Interviewer: The target is the RapZ C-terminal domain-containing protein from Kitasatospora, possibly just one domain of it: MRPTINIISLGLGHAPAPRTDVPVIDMRPFRDPHVTPDMRNRTALDDDITTHVLNTPGVREHLDAAVAEIVSYATGPGRHQDTITVVTACVGGRHRAPAAAWRIGALLSNKGWDVNVDHRDLHRPVIER

The starting design is a 64-residue minibinder: QEEPKIESFSFFDKNGKSIPEAKRKEKAVLLSLDYKGRPLAISVKGLSPEEIRKKVLKRVKSLQ

Structure prediction before any mutation:
């Protein structure tokens, strides 16, 4: 039986920090759509916000590479695990990290994997930093 | 009633776009749900409506 893939989206500005033994797909290098006032108060549950993240240069390629690495691990060294956990991360956990988790989850589900997504920080207060 | 309350859920295609429930059998790969303010998703590709319902309940029960 193939592993279940658990994807946790989170903000590195929120406690607790992600476990050090799980891979982190870091979205911080990519432009945060909250730079406009309208987008600052919205979340990745809005189709427009997810579209803006995925259209950011380099993001789709970054996520395609992440999917390939997950599949390679899940069919190779990790094939006997009950679950495989990966984290998507940005600072606040409201835009880039949830959008990445959605995309990776959709791609894996389309390939026939059993996937769970947990948007840990999506509804948490905005961090003032 | 035995079932946990599911406040909302939506279906999404392989491109991450939301789709009407009527098209879910052919296009849906993820189901999004909100359980007590916790936004979650689960894979649903190729699943019947009955299988999806059971999977949602299992996921929600694991959080209790």
């Amino acid at each position: 039986m193939r592993p279940t893939i658990n994807i946790i989206s989170l903000g590195l500005g929120h406690a607790p920090a992600p476990r050090t033994d799980v891979p982190v797909i870091d979205m911080r290098p990519f432009r945060d759509p909250h730079v406009t006032p309208d987008m600052r108060n919205r979340t990745a549950l809005d189709d427009d916000i997810t579209t803006h993240v995925l259209n950011t240069p380099g993001v789709r390629e970054h996520l395609d590479a992440a999917v390939a690495e997950i599949v390679s691990y899940a069919t190779g060294p990790g094939r006997h695990q009950d679950t495989i956990t990966v984290v998507t991360a940005c600072v606040g956990g409201r835009h880039r990290a949830p959008a990445a988790a959605w995309r990776i989850g959709a791609l894996l589900s389309n390939k026939g994997w059993d996937v769970n997504v947990d948007h840990r920080d999506l509804h948490r207060p905005v961090i003032e930093r | 009633q035995e079932e946990p309350k599911i406040e909302s859920f939506s279906f999404f295609d392989k491109n991450g776009k939301s789709i009407p429930e009527a098209k879910r059998k052919e296009k849906a790969v993820l189901l999004s749900l909100d359980y007590k303010g916790r936004p979650l998703a689960i894979s649903v590709k190729g699943l019947s409506p009955e299988e999806i319902r059971k999977k949602v309940l299992k996921r929600v029960k694991s959080l209790q």

Where do they meet?

Designer: The binder's third strand pairs with the target strand running from Val115 to His119, while its second strand lies against the target helix bearing Trp102, Ala106 and Asn110. Every structure and outcome here is computed, and no affinity is measured. Each mutant is compared with the baseline, the best design so far.

Interviewer: Do the binder mutations Lys17 to Leu and Ser43 to Ala together impair binding?

Designer: Yes, predicted binding is impaired, so neither is kept. Ser43, on the third strand, hydrogen-bonds to the target's Asp114 and Val115. Alanine keeps the backbone pairing with Val115 but has no hydroxyl for the other bonds. Loop residue 17 only grazes the target either way. The hydroxyl is the likelier loss, though this pair cannot establish that.

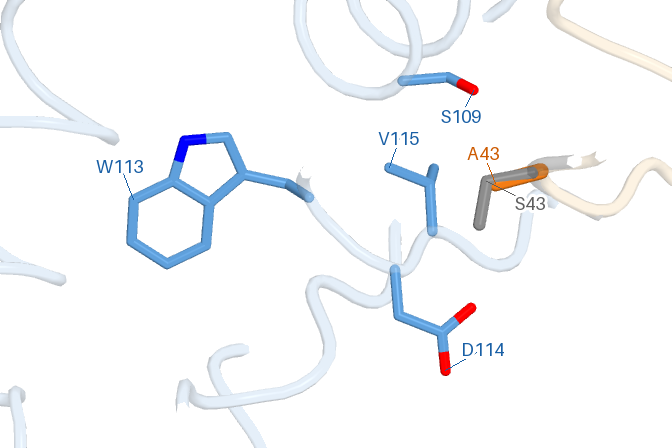
Ser43 to Ala near target Asp114 and Val115, with the old side chain gray, the new one orange and target residues blue. Dashes in these pictures mark polar contacts in a single prediction; the text counts only contacts that most of the models share.

Interviewer: Is binding worse or better with Glu3 to Ile, Phe12 to Ile and Pro39 to Trp?

Designer: Better, as modelled, and all three enter the baseline. On the third strand, Trp39 keeps proline's contacts with the target's His119 and Leu122, and trades His123 for Leu45. A broad ring plausibly suits those leucines, but the credit cannot be divided. Loop residue 3 makes no lasting contact, and first-strand Ile12 loses phenylalanine's contact with target Trp102 in this model.

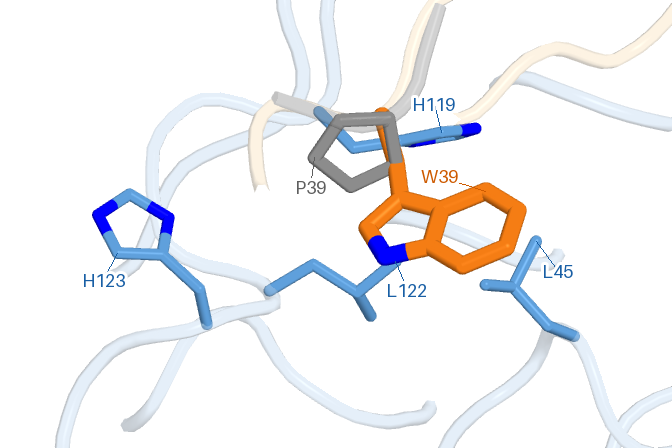
Pro39 to Trp, with target Leu45, His119, Leu122 and His123.

Interviewer: What verdict would you give Ser18 to Gln?

Designer: Neutral; predicted binding is about flat, and serine stays. This loop serine hydrogen-bonds to the target's Asp47. Glutamine bonds to Asp47 through its backbone and reaches the backbone of target Leu45, apparently exchanging one polar arrangement for an equivalent one.

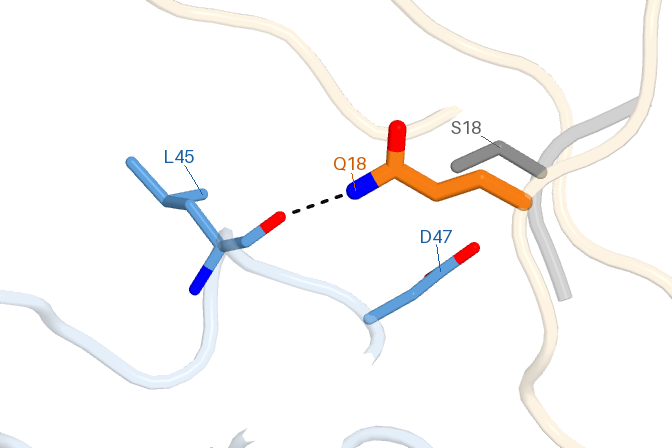
Ser18 to Gln, with target Leu45 and Asp47.

Interviewer: How does Lys45 to Gln affect the favourability of binding?

Designer: It goes down in the prediction, so lysine stays. From the loop after the third strand, Lys45 hydrogen-bonds to both the backbone and side chain of the target's Asn110. Glutamine keeps only the backbone bond. Lysine's longer reach and charged tip probably suit this helix end better.

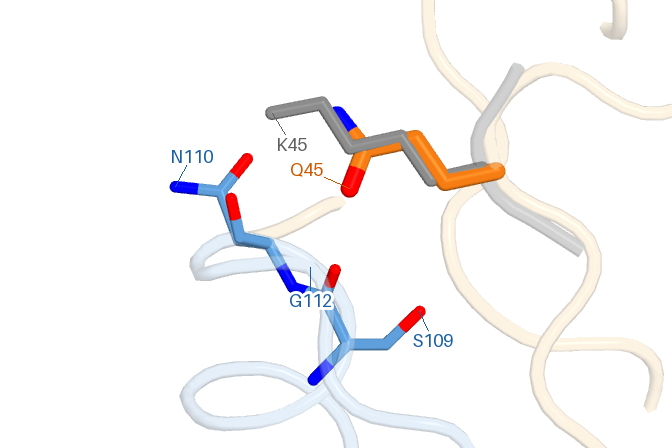
Lys45 to Gln, with target Ser109, Asn110 and Gly112.

Interviewer: What would you expect Lys45 to Met with Lys55 to Glu to do to binding strength?

Designer: Probably weaken it greatly. The model cannot place this mutant reliably, and it is dropped. Methionine cannot make lysine's hydrogen bonds to target Asn110. Lys55, on the binder's second helix, forms a salt bridge with target Asp114, which glutamate would be expected to repel. Either change could be responsible.

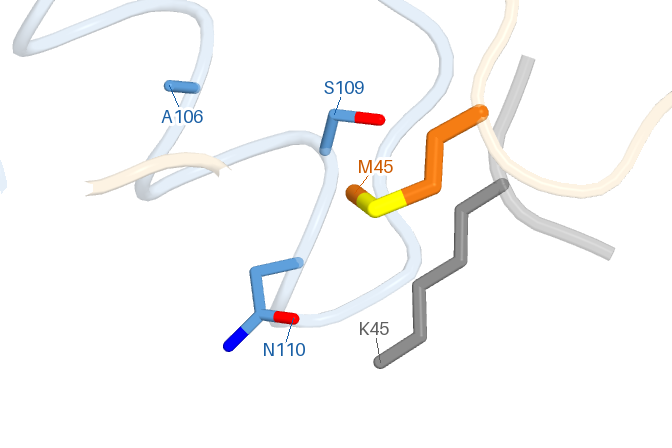
Lys45 to Met, overlaid on the baseline pose, with target Ala106, Ser109 and Asn110.

Interviewer: Do Ile42 to Thr and Ser43 to Trp impair binding?

Designer: Yes, severely in the prediction, with no dependable binding arrangement, so both are discarded. Both lie on the pairing strand. Ile42 only brushes the target's Val115 and Asn116, and may mainly support the binder's fold. Tryptophan removes Ser43's hydroxyl and may be too bulky beside target Val115.

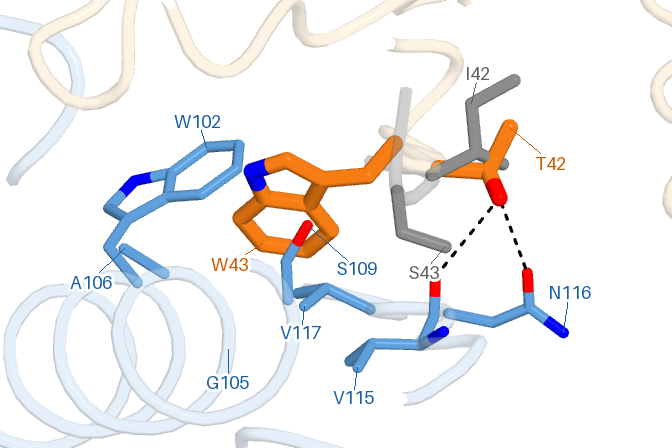
Ser43 to Trp and Ile42 to Thr, with target residues including Ser109, Val115 and Asn116.

Interviewer: Is binding worse or better with Ser32 to Met and Arg59 to Val?

Designer: Much worse, as computed, and neither is kept. The complex is too uncertain to read new contacts. Second-strand Ser32 just skims the target's Trp102, where methionine might crowd the interface. Arg59, on the second helix, rests against target Asn116, which a short valine probably cannot reach.

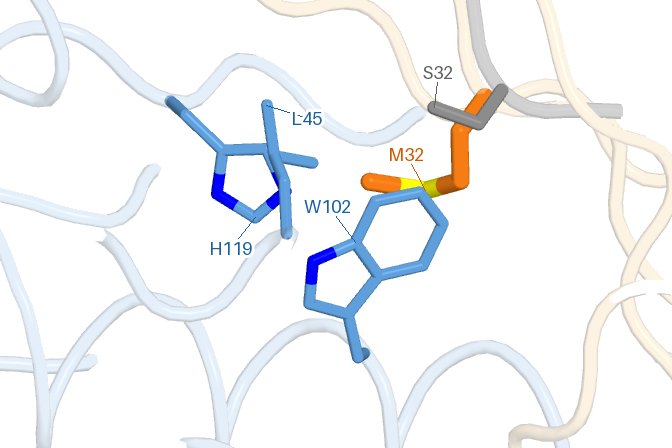
Ser32 to Met, overlaid on the baseline pose, with target Leu45, Trp102 and His119.

Interviewer: What is your verdict on Ser32 to Gly with Leu40 to Tyr?

Designer: Favourable; predicted binding goes up, and both join the baseline. Gly32 still just skims the target's Trp102, and third-strand Tyr40 lies against target Asp118 as leucine does. The gains appear nearby: binder Arg38 meets target Arg120, and binder Arg59 hydrogen-bonds to Asn116 and the Val117 backbone. The pair may let the strands settle together more closely, but neither mutation is isolated.

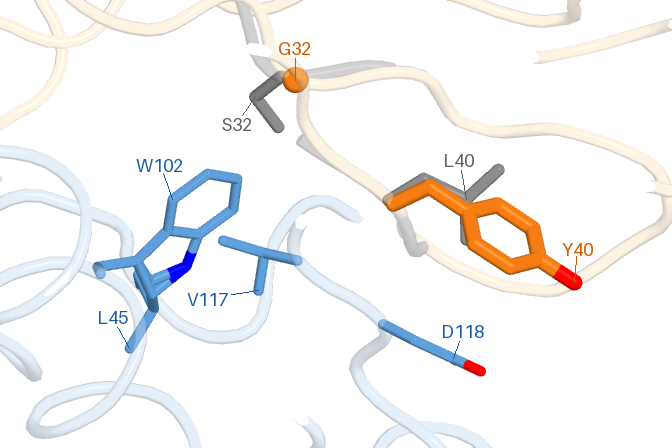
Leu40 to Tyr and Ser32 to Gly, with target Leu45, Trp102, Val117 and Asp118.

Interviewer: How is the favourability of binding affected by Ala41 to Leu?

Designer: It drops sharply in the prediction, so alanine stays. This third-strand position sits against the target's Trp102 and Val117. Leucine keeps those contacts, but hydrogen bonds vanish elsewhere, from binder Lys17, Ser18 and Arg59 to target Thr51, Asp47 and Asn116, respectively. I infer that the larger side chain wedges the partners out of alignment.

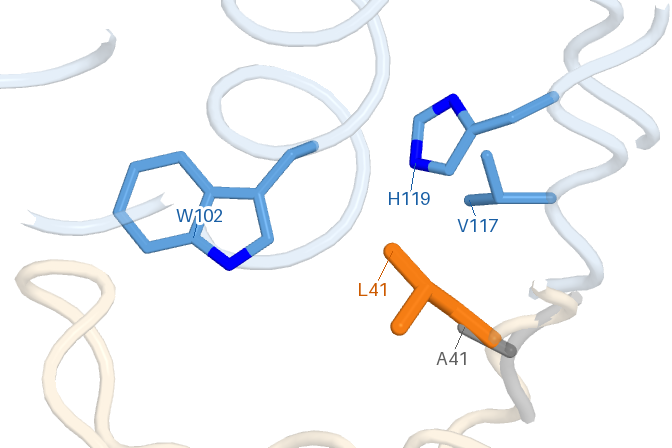
Ala41 to Leu, with target Trp102, Val117 and His119.

Interviewer: What would you expect from Lys17 to His with Ile42 to Pro?

Designer: Probably far weaker binding. No credible complex emerges, and the baseline stands. Histidine replaces a loop lysine that now hydrogen-bonds to the target's Thr51. Proline lacks a backbone NH and could distort the pairing strand, so I suspect it more, without being able to separate the two.

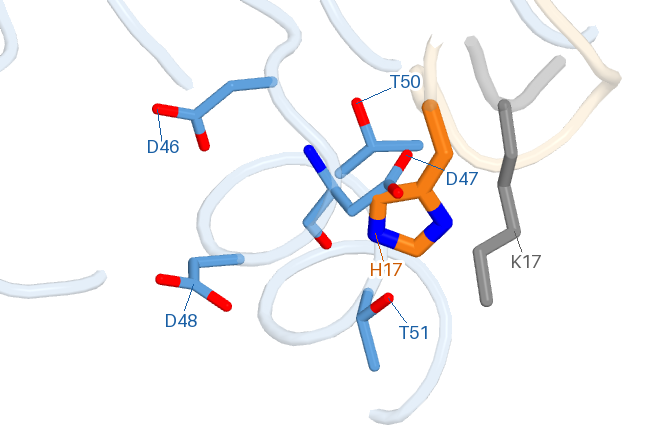
Lys17 to His, overlaid on the baseline pose, with target residues including Asp47, Thr50 and Thr51.

Interviewer: Does Asp13 to Trp impair binding?

Designer: Yes, predicted binding falls, and aspartate stays. Both side chains make only glancing contact with the target's Ala106, so the contacts do not explain it. Aspartate may help shape this binder loop.

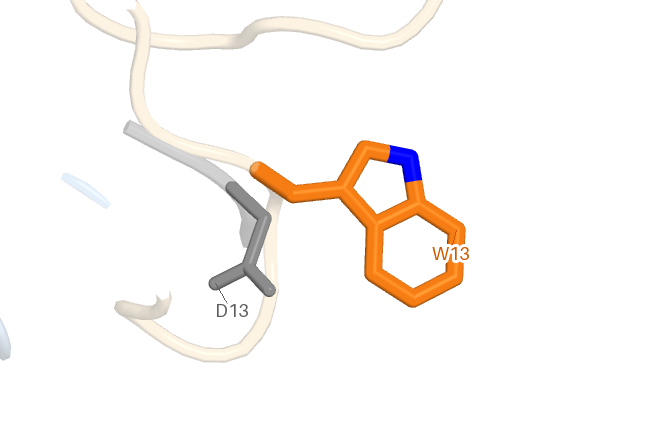
Asp13 to Trp, with no target residue close enough to draw.

Interviewer: Worse or better with Leu30 to Glu and Lys45 to Leu?

Designer: Far worse in the model, which finds no settled placement, so neither is kept. Second-strand Leu30 covers the target's Trp102, Gly105 and Ala106, a largely nonpolar patch where a charge would be costly to bury. Leucine at 45 also gives up the hydrogen bonds to target Asn110.

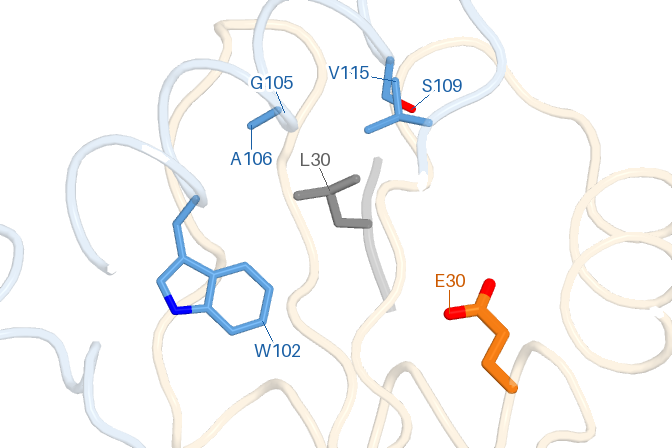
Leu30 to Glu, overlaid on the baseline pose, with target residues including Trp102, Gly105 and Ala106.

Interviewer: What verdict would you give Asn15 to Met, Leu30 to Ile and Arg38 to Asn?

Designer: Strongly unfavourable; predicted binding goes down, the placement is unreliable, and all are dropped. Loop residue Asn15 bonds to the target's Arg103 through backbone, which methionine could retain. Isoleucine branches closer to the backbone and may fit the target helix less well. Asparagine at 38, on the third strand, forfeits the salt bridge to target Asp118. Any of them could contribute.

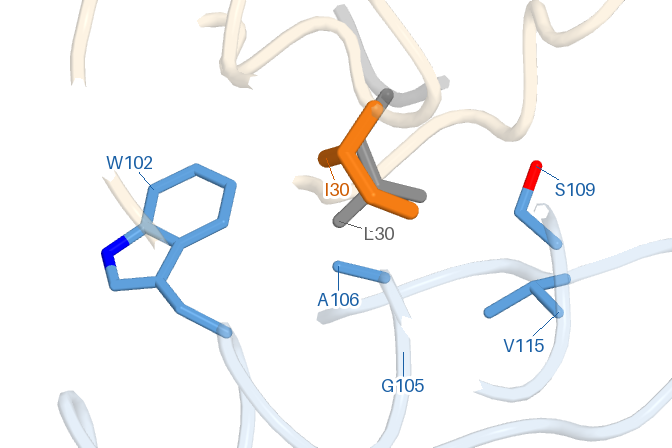
Leu30 to Ile, overlaid on the baseline pose, with target residues including Trp102, Gly105 and Ala106.

Interviewer: How do Trp39 to Pro and Pro49 to Asp affect the favourability of binding?

Designer: It falls steeply as computed, leaving no trustworthy complex, and the baseline is unchanged. Proline removes the ring that lies against the target's Arg42, His119 and Leu122. Pro49 has no lasting target contact but may stabilise the start of the binder's second helix. The starting design binds in the model with Pro39, so that reversal alone may not explain this.

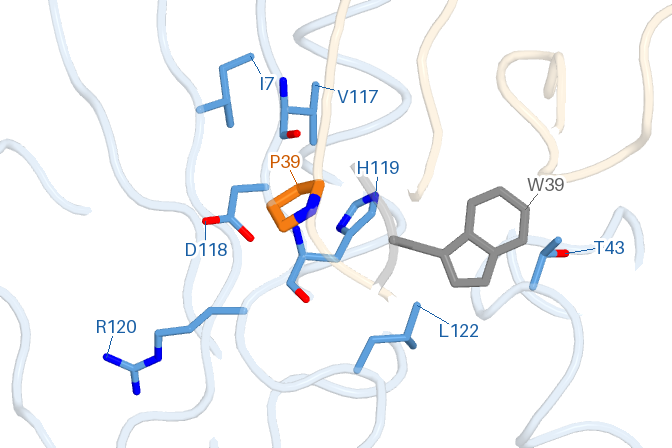
Trp39 to Pro, overlaid on the baseline pose, with target residues including His119, Arg120 and Leu122.

Interviewer: What would you expect Lys17 to Leu alone to do, if anything?

Designer: Probably strengthen binding, and it enters the baseline. The loop gives up a hydrogen bond to the target's Thr51, and leucine nestles against Asp47 and Thr50, though binder Leu30 loses touch with target Trp102. Covering the nonpolar parts of that helix seems worth more than a hydrogen bond from a flexible lysine.

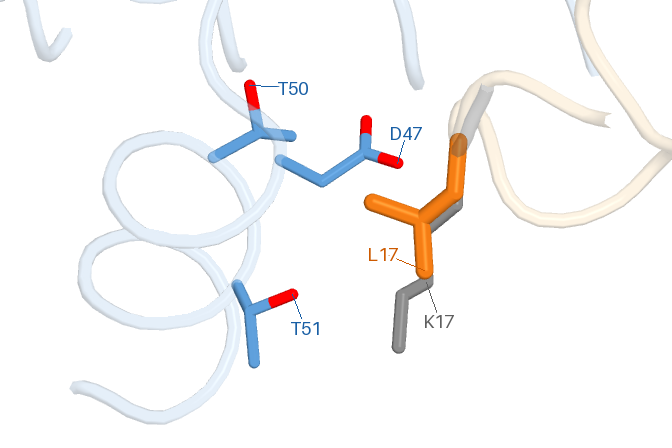
Lys17 to Leu, with target Asp47, Thr50 and Thr51.

Interviewer: Do Leu31 to Ala and Arg53 to Gln impair binding?

Designer: Yes, binding is predicted to suffer, so neither is kept. These positions, on the second strand and second helix, have no persistent target contact before or after. Binder Leu17 loses target Asp47 while Leu30 regains Trp102, suggesting an indirect shift, perhaps from looser packing within the binder.

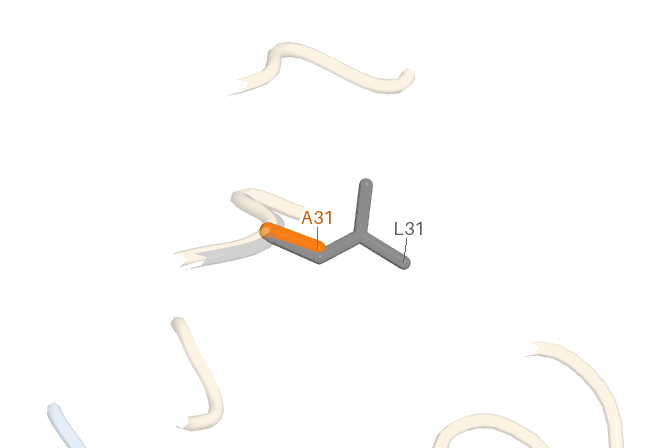
Leu31 to Ala, with no target residue close enough to draw.

Interviewer: Is binding worse or better with Leu47 to Met?

Designer: Neither; it is essentially unchanged in the prediction, and leucine stays. This binder loop position makes no sustained contact with either side chain, and the two are similar in size and hydrophobicity.

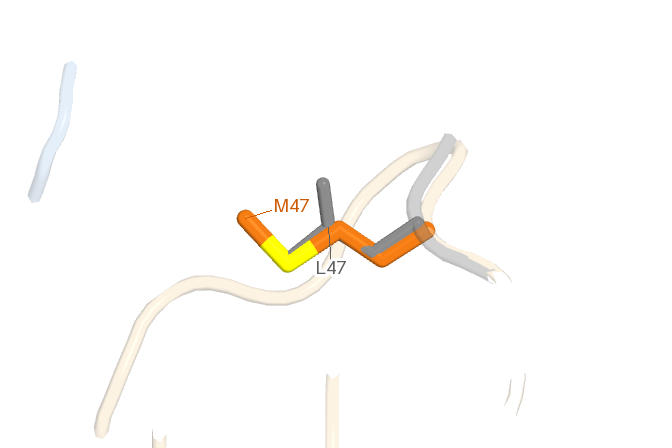
Leu47 to Met, with no target residue close enough to draw.

Interviewer: What verdict would you give Ser43 to Ala alone?

Designer: Unfavourable; predicted binding goes down, so serine stays. Alanine preserves the strand pairing with the target's Val115 but loses the side-chain hydrogen bonds to Asp114 and the Val115 backbone. That points to the hydroxyl, and suggests this mutation also accounts for the loss when paired with Lys17 to Leu.

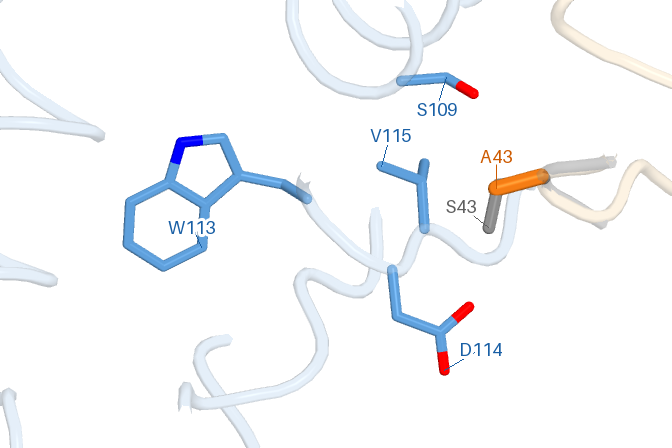
Ser43 to Ala, with target Ser109, Trp113, Asp114 and Val115.

Interviewer: Which design comes out best overall?

Designer: The one carrying Ile3, Ile12, Leu17, Gly32, Trp39 and Tyr40. It is predicted to bind far better than the start, with a confidently modelled interface in which Ile12 does contact target Trp102. Its sequence is: QEIPKIESFSFIDKNGLSIPEAKRKEKAVLLGLDYKGRWYAISVKGLSPEEIRKKVLKRVKSLQ

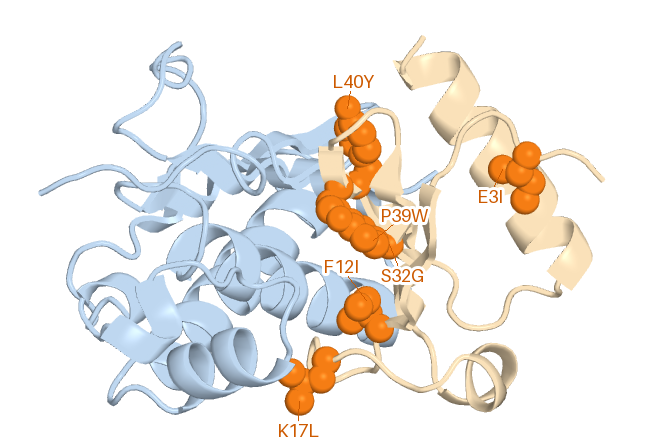
The final complex, with the target pale blue, the binder pale orange and side chains that differ from the start as orange spheres.

Interviewer: What does this target want from a binder?

Designer: The predictions favour a strand that pairs with the target's Val115, Val117 and His119 through binder positions 43, 41 and 39. Single mutations support a small hydroxyl at 43, a small side chain at 41 beside target Trp102, lysine at 45 for Asn110, and leucine at 17 against Asp47 and Thr50.

Evidence from combined mutations is less direct. It favours Trp39, Tyr40 with Gly32, and nonpolar Leu30 against the target helix. It also favours keeping Arg38 and Lys55 opposite the target's Asp118 and Asp114, and Arg59 beside Asn116.

The predictions argue against bulk at 41, tryptophan at 13, and losing the hydrogen bonds at 43 or 45. More tentatively, avoid bulk at 32 or 43, proline at 42, negative charge at 30 or 55, and trimming residues that may support the binder's fold.